The target was isopenicillin N epimerase from flowering plants (Mesangiospermae), possibly a single domain of it, with this sequence: MVVEMAEMLVKAWGTELGTPPEMCSSMAMVGMPACLGISGNSDALKLRTHLRVLFKVEVPIYYRAPLEGEVNPITGYARISHQVYNTVEDYYRFQDAIIKLL

The starting design was a 92-residue minibinder: SHHLSMKEILDFFLEMVEILMESGHFELSEADAELLISMLKHSKNVSLSNQARFEKLWDRVDAKIRKHHPKKAAEMKRYRRQYEAWKKRHNQ

This is the structural model for those sequences.
Amino acid sequence: MVVEMAEMLVKAWGTELGTPPEMCSSMAMVGMPACLGISGNSDALKLRTHLRVLFKVEVPIYYRAPLEGEVNPITGYARISHQVYNTVEDYYRFQDAIIKLL
Amino acid sequence: SHHLSMKEILDFFLEMVEILMESGHFELSEADAELLISMLKHSKNVSLSNQARFEKLWDRVDAKIRKHHPKKAAEMKRYRRQYEAWKKRHNQ
């Protein structure tokens, strides 16, 4: 479930998994849409707070500094744990919350 | 220091709500969440009605912060002054 739903999310947002799919049996790192404007650790923490307070969506958000010369880099990743995201609806709630913040 | 944006003020406010929620002293209603989402998305054009609604929400949160997290009270006052300054600029 985690891998399949994480692949659905990255397809919907035009992003990538942060780890190979074969390493995603119990958790996945899902690339976040660039328009969220995550440009540092502070932005990642603020996004986590917004999701928790406004939507009751619990998800760690991590910043990744872009590599020099990288075109349209993915700078934010959500860590999705099967322990917390164990139904299809959990992923759709997360997706919907992100869409409403765009 | 000088002039905070509405987004910066809202980021701080949401941190205070989070602290209260984690300690079990506040629950944000659906209507208030919708208000805050609208203000985040349209921070350059906040209606007088939404300003009034936000100020009432602020006062409720501030009362809880003063009671349960008094070490945050001075910071709440500083950010309220920043909001009042933003409001004056915004409504000109």

The site centred on a target helix bearing Lys46, Thr49, His50, Arg52, Val53, Leu54 and Phe55. The binder's first two helices and the loop between them lay against this mixture of charged and nonpolar side chains. All structures and effects on binding described here came from a structure prediction model, and none was measured in a laboratory. Each design was made by editing the baseline, the best binder up to that point, and was compared with it.

## Design 1: Leu14 to Phe

Leu14, in the binder's first helix, rested against the target's His50, Val53 and Leu54. Upon its change to Phe, the complex was predicted to form far less readily. The model could not place the binder reliably, so the new contacts were unknown. The larger ring may have fitted poorly among the neighbours it had in this sequence.

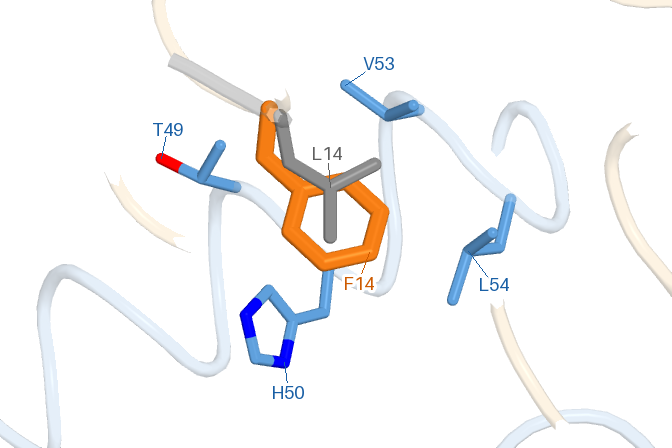
Leu14 to Phe beside the target's Thr49, His50, Val53 and Leu54, with the old side chain gray, the new one orange and target residues blue. These views use one predicted model apiece and draw its polar contacts as dashes; the description keeps to bonds found in a majority of the models.

## Design 2: Asp11 to Glu

Asp11, in the first helix, formed a salt bridge with the target's Lys46 and a hydrogen bond with His50. In terms of predicted binding, Glu was neither a gain nor a loss. It kept the salt bridge, although the hydrogen bond disappeared, as did binder Leu40's contact with His50. Retaining the negative charge was probably sufficient.

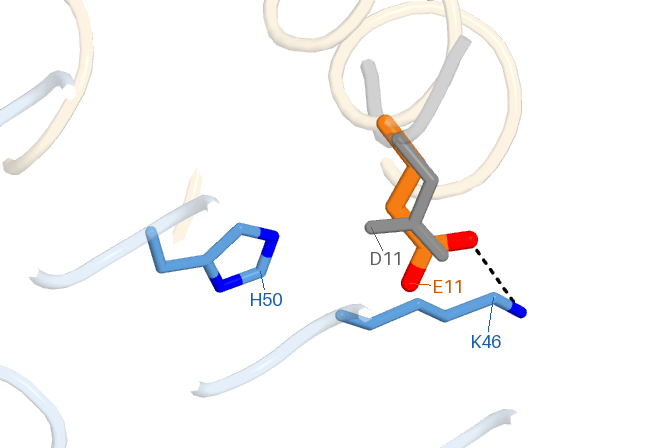
Asp11 to Glu, with the target's Lys46 and His50.

## Design 3: Lys41 to Glu

Lys41, in the second helix, only grazed the target's Lys100 and Leu102. On this prediction, Glu would make binding much weaker. No dependable arrangement emerged. Leu102 ended the modelled chain, and its terminal carboxylate might have attracted lysine and repelled glutamate.

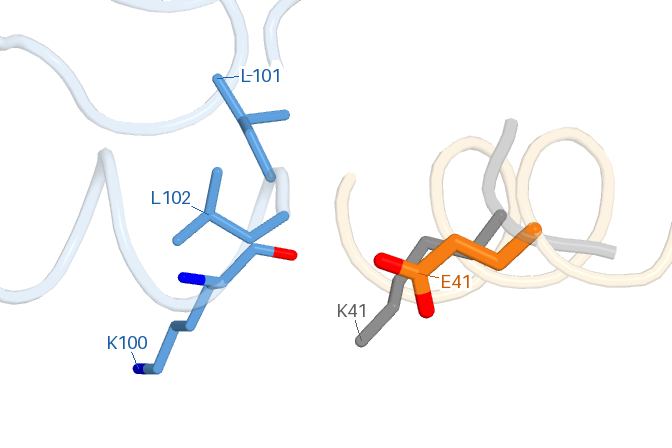
Lys41 to Glu, overlaid on the baseline pose near the target's Lys100, Leu101 and Leu102.

## Design 4: Lys41 to Gly

The next edit removed the same side chain, and with it the light contact with the target's Lys100 and Leu102. The complex was predicted to form much less readily, and the binder's position was uncertain. Since Gly added no negative charge, repulsion could not account for both results. Lysine itself seemed useful, though glycine may also have loosened the helix.

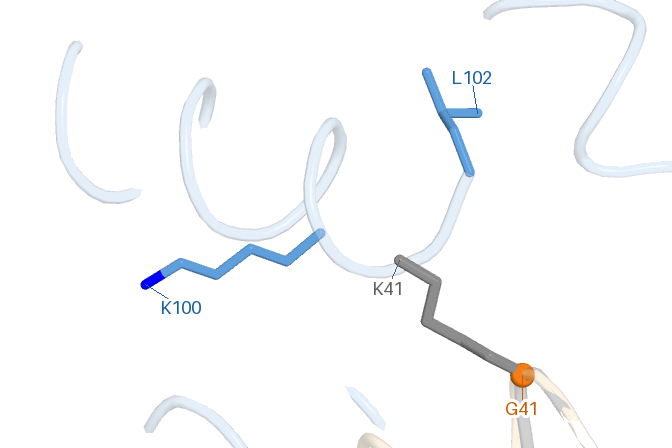
Lys41 to Gly, overlaid on the baseline pose near the target's Lys100 and Leu102.

## Design 5: Glu22 to Asp

Glu22, in the first helix, paired with the target's Arg52. For modelled binding, Asp was about level with the baseline. The salt bridge survived, presumably because the long, flexible arginine could reach a shorter acid.

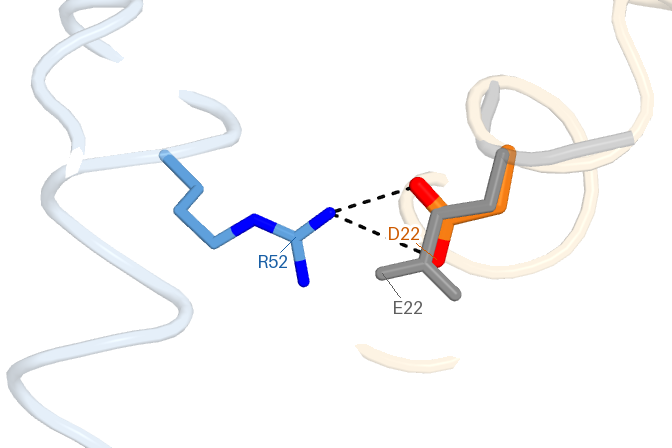
Glu22 to Asp, with the target's Arg52.

## Design 6: Leu28 to Met

Leu28, in the loop between the first two helices, leaned on the target's Val53. On this prediction, Met would leave binding essentially unchanged. It merely brushed Val53 and Lys56, suggesting that a flexible nonpolar chain could serve here without packing closely.

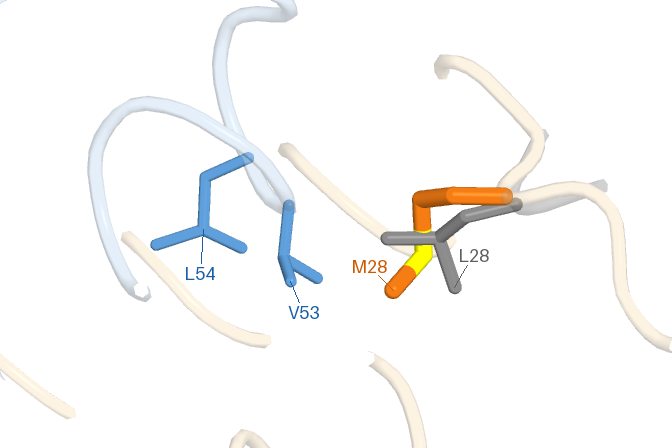
Leu28 to Met, with the target's Val53 and Leu54.

## Design 7: Asp11 to Gln, Glu15 to Arg, Val17 to Gln

In the first helix, Asp11 engaged the target's Lys46 and His50, Glu15 lay marginally against Thr49, and Val17 met Val53. Upon these edits, the complex was predicted to form far less readily, with no settled geometry. Removing acids and adding arginine plausibly ill suited a positively charged site, and Gln17 put a polar group at a nonpolar contact. No single edit could be blamed.

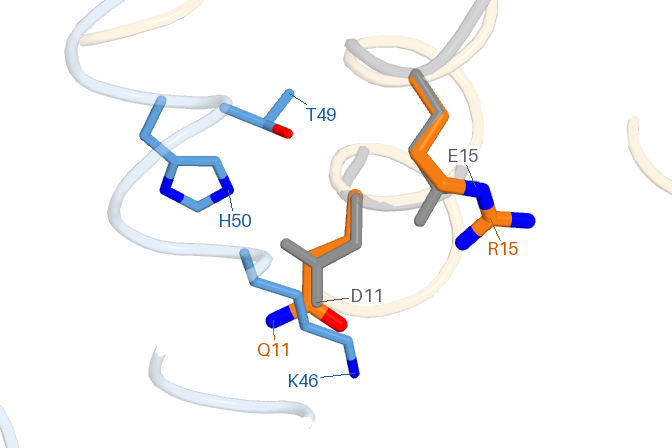
Asp11 to Gln and Glu15 to Arg, overlaid on the baseline pose near the target's Lys46, Thr49 and His50.

## Design 8: Leu28 to Phe

This edit placed a ring in the loop where Leu28 met the target's Val53. In terms of predicted binding, it was a step backward from the baseline. Phe still contacted Val53, so the contacts alone did not explain the decline. A rigid ring may have been harder to accommodate than Leu or Met.

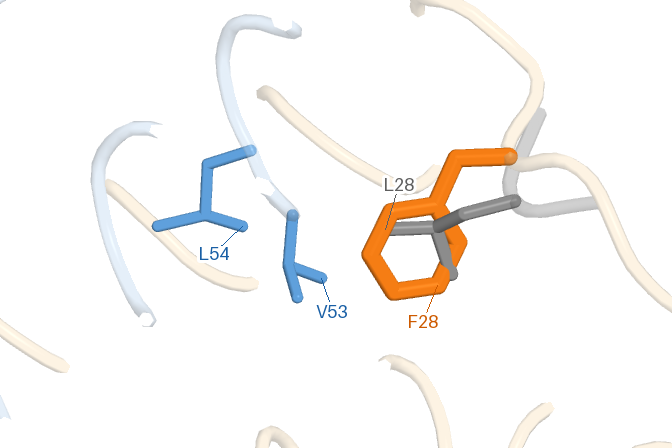
Leu28 to Phe, with the target's Val53 and Leu54.

## Design 9: Val17 to Phe

Val17 touched the target's Val53 from the first helix. On this prediction, Phe would make binding weaker. It kept that contact, and binder Leu28 additionally reached the target's Leu54. The extra bulk perhaps disturbed the fit around Val53, despite the added contact.

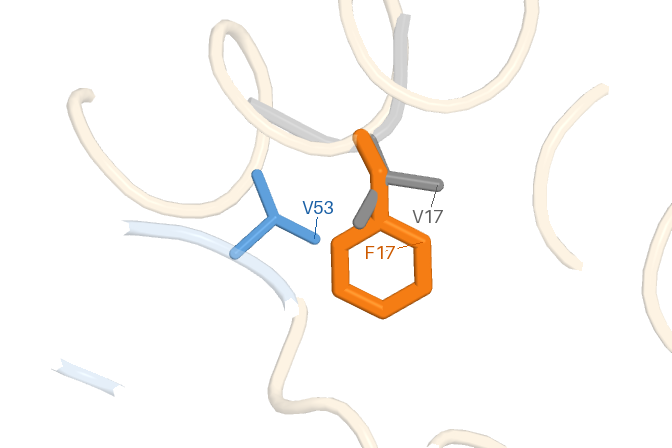
Val17 to Phe, with the target's Val53.

## Design 10: Glu18 to Leu, Glu34 to Asp, Asn45 to Asp

Glu18, in the first helix, hydrogen-bonded to the target's Thr49, formed a salt bridge with Arg52 and lay against Val53. Binder Glu34, in the second helix, and Asn45, in a loop, had no consistent target partners. With these edits, the complex was predicted to form much less readily, and its arrangement was unresolved. Leu could not make Glu18's polar interactions, but the other edits might equally have mattered by altering the binder itself.

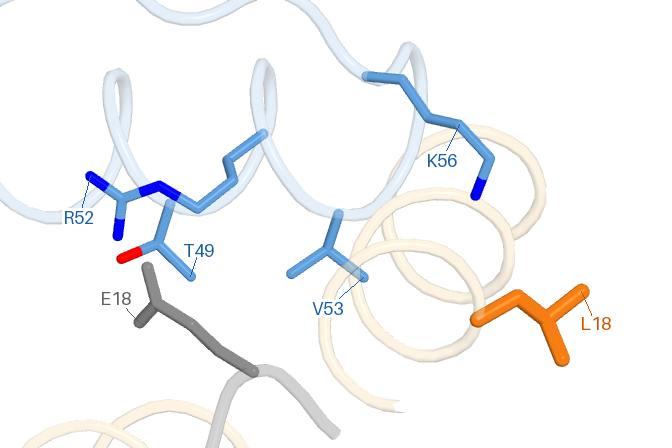
Glu18 to Leu, overlaid on the baseline pose near the target's Thr49, Arg52, Val53 and Lys56.

## Design 11: Glu18 to Tyr

Here Glu18, the partner of the target's Thr49, Arg52 and Val53, was changed alone. In terms of predicted binding, Tyr was neither an advance nor a setback. It lay against the same residues without the hydrogen bond or salt bridge. An acid was therefore not essential, perhaps because the broad ring compensated by covering this surface.

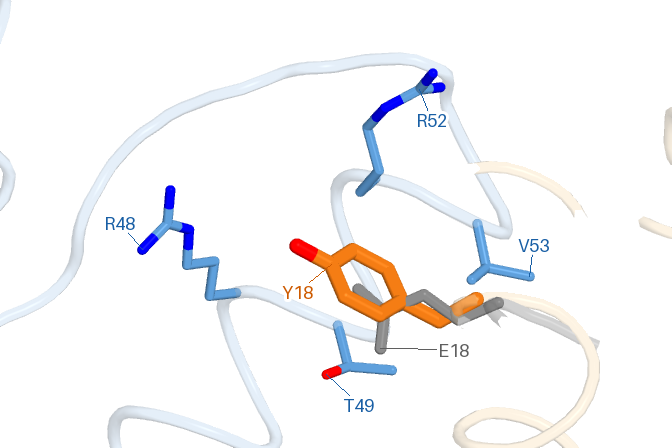
Glu18 to Tyr, with the target's Arg48, Thr49, Arg52 and Val53.

## Design 12: Ala33 to Lys

Ala33, in the second helix, scarcely reached the target's Leu54. On this prediction, Lys would make binding stronger, and the design became the new baseline. The contacts offered no explanation: Lys33 sat near the target's like-charged Lys56, and binder Leu28 drew back from Val53.

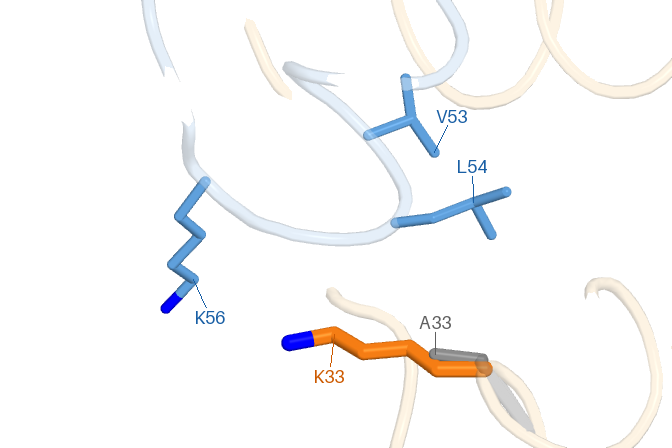
Ala33 to Lys, with the target's Val53, Leu54 and Lys56.

## Design 13: Glu18 to Asn, Ile37 to Lys, Leu40 to Ser

Glu18 engaged the target's Thr49, Arg52 and Val53, while in the second helix Ile37 covered Leu54 and Phe55, and Leu40 met His50. Upon these edits to the Lys33 baseline, the complex was predicted to form far less readily. The model found no trustworthy placement. Exchanging nonpolar side chains for charged or small polar ones probably spoiled the hydrophobic face, though the individual effects were inseparable.

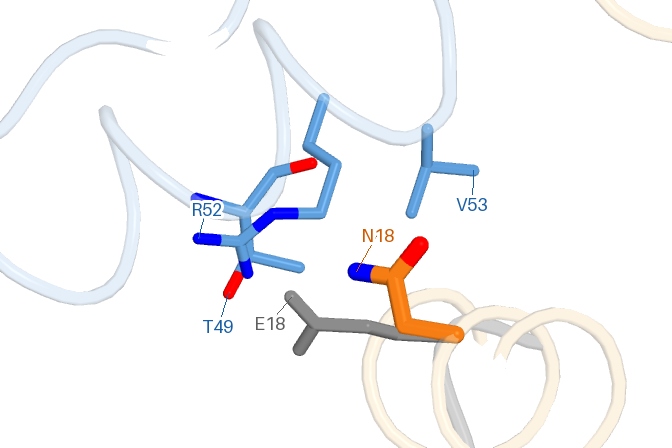
Glu18 to Asn, overlaid on the baseline pose near the target's Thr49, Arg52 and Val53.

## Design 14: Leu28 to Tyr

In the new baseline, loop residue Leu28 only skimmed the target's Val53 and Leu54. In terms of predicted binding, Tyr was a large step backward. Its ring sat against Val53 more fully than leucine had. As with Phe earlier, the loop seemed to accommodate an aromatic group poorly.

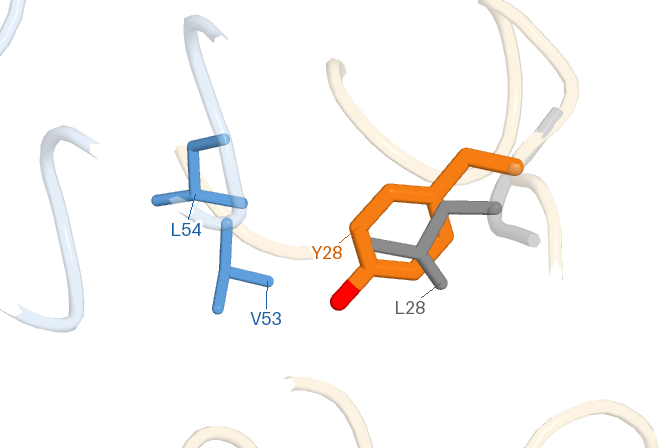
Leu28 to Tyr, with the target's Val53 and Leu54.

## Design 15: Leu14 to Trp, Glu22 to Tyr, Ile37 to Tyr

Leu14 contacted the target's His50, Val53 and Leu54, Glu22 paired with Arg52, and Ile37 lay on Leu54 and Phe55. On this prediction, the edits together would make binding much weaker. The binder could not be positioned with any certainty. Crowding by the large rings and loss of the salt bridge were both possible causes.

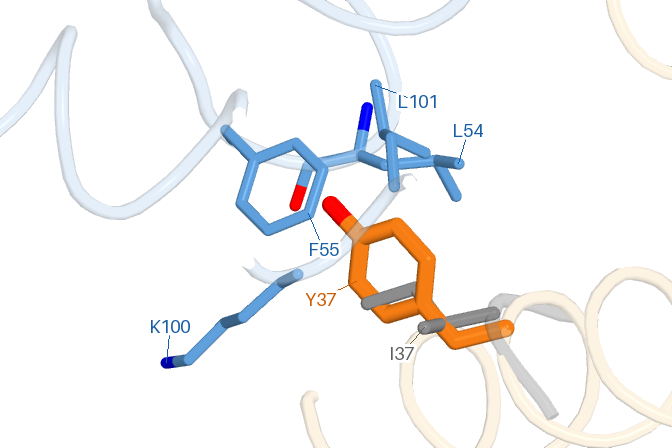
Ile37 to Tyr, overlaid on the baseline pose near the target's Leu54, Phe55, Lys100 and Leu101.

## Design 16: Asp11 to Trp, Leu28 to Gln, Ile37 to Met

Asp11 engaged the target's Lys46 and His50, Leu28 grazed Val53 and Leu54, and Ile37 covered Leu54 and Phe55. Upon these edits, the complex was predicted to form far less readily, leaving no reliable contacts to inspect. Trp removed the charge opposite Lys46, a plausible cost, but the polar Gln or the reshaped side chain at 37 could also have contributed.

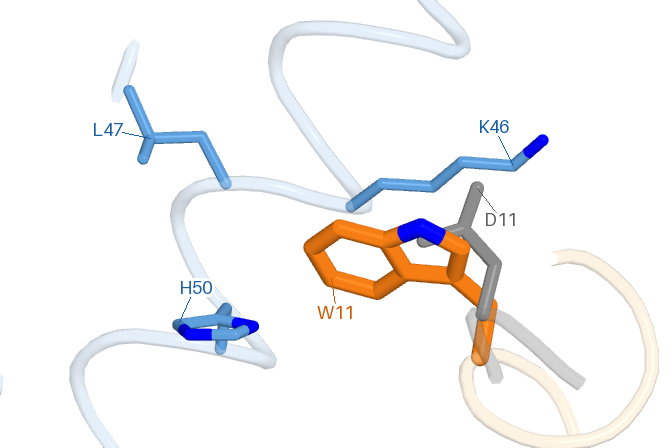
Asp11 to Trp, with the target's Lys46, Leu47 and His50.

## Design 17: Leu28 to Phe

This edit was repeated with Lys33 present and Leu28 only lightly touching the target's Val53 and Leu54. For modelled binding, it fell far behind the baseline. Phe contacted both residues, and binder Lys33 no longer lay near Lys56, but binder Leu14 lost its contact with Val53 and Glu18 its packing against Arg52. The ring apparently gained its place at the first helix's expense.

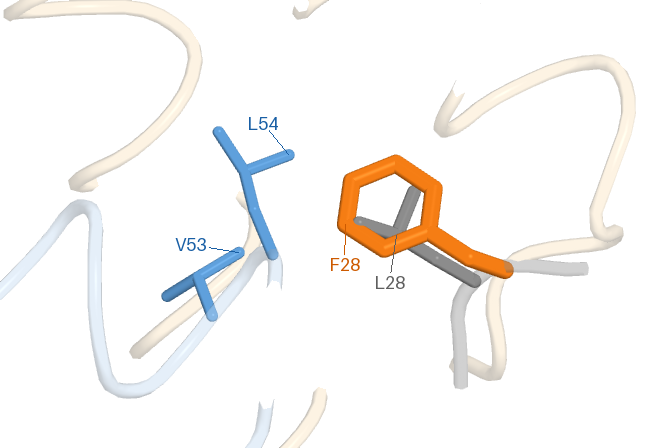
Leu28 to Phe in the Lys33 baseline, with the target's Val53 and Leu54.

## Design 18: Leu14 to Phe, Met21 to Gln, Tyr83 to Phe

Leu14 rested against the target's His50, Val53 and Leu54, and Met21, further along the first helix, against Val53. Tyr83, in the fourth helix, had no lasting target contact. On this prediction, the edits together would make binding stronger, and all were carried forward.

Phe14 kept leucine's partners, Gln21 retained the contact with Val53 while hydrogen-bonding to its backbone, and Phe83 still had no steady partner. Elsewhere in the binder, Leu28 settled onto Val53, Lys33 onto Leu54, and Lys41 hydrogen-bonded to the backbone of Lys100. Asp11 lost its hydrogen bond to His50, and Glu18 let go of Thr49.

The Gln21 hydrogen bond was a plausible benefit, but no edit could be credited alone. Because Phe14 by itself had fared so poorly in the starting design, its effect seemed to depend on the surrounding sequence.

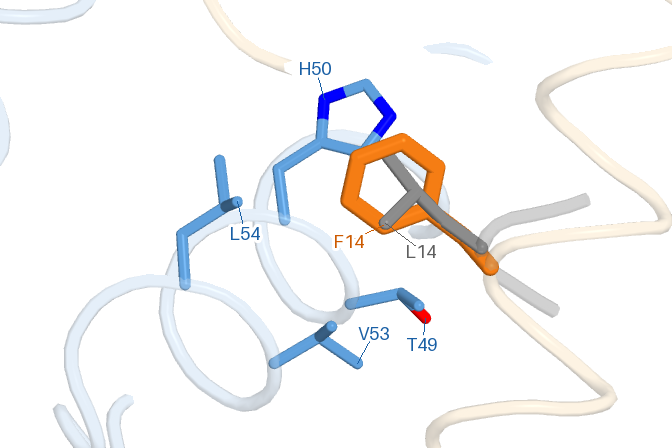
Leu14 to Phe, with the target's Thr49, His50, Val53 and Leu54.

## The resulting binder

Design 18 was the best overall, combining Phe14, Gln21, Lys33 and Phe83. Its predicted binding far surpassed the starting design's, and its interface was modelled with confidence. Its sequence was: SHHLSMKEILDFFFEMVEILQESGHFELSEADKELLISMLKHSKNVSLSNQARFEKLWDRVDAKIRKHHPKKAAEMKRYRRQFEAWKKRHNQ

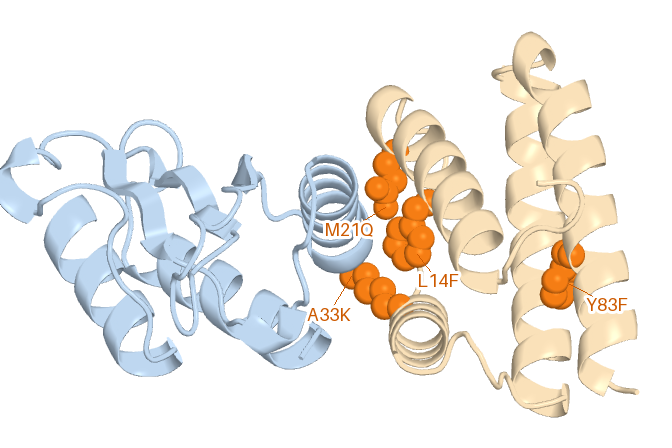
The final complex, with the target pale blue, the binder pale orange and side chains that differ from the start as orange spheres.

## What the target wanted

The predictions favored a nonpolar centre over the target's His50, Val53, Leu54 and Phe55. Binder Phe14 spanned the first three, Val17 and Leu28 met Val53, Leu36 met Leu54, Ile37 met Phe55, and Leu40 met His50. Position 17 did better with Val than Phe, and position 28 with Leu or Met than a ring. Phe14 was favored only alongside the other retained edits.

Around this centre, the predictions favored acids facing the target's positive charges: Asp or Glu at 11 for Lys46, Glu or Asp at 22 for Arg52, and Glu18 for Arg52, although Tyr also served at 18. Binder Glu27 paired with Lys56 in the final model, but was never varied.

Gln21 supplied a hydrogen bond to the backbone of the target's Val53. Lysine was preferred at 33, where it finally lay against Leu54, and at 41, where it hydrogen-bonded to the backbones of Lys100 and Leu102 and touched Leu101.

The clearest edits to avoid were aromatic rings at 17 or 28 and replacement of Lys41 by Glu or Gly. Removing the acid at 11 or making the nonpolar centre polar also appeared unfavorable, though that evidence came only from combined edits.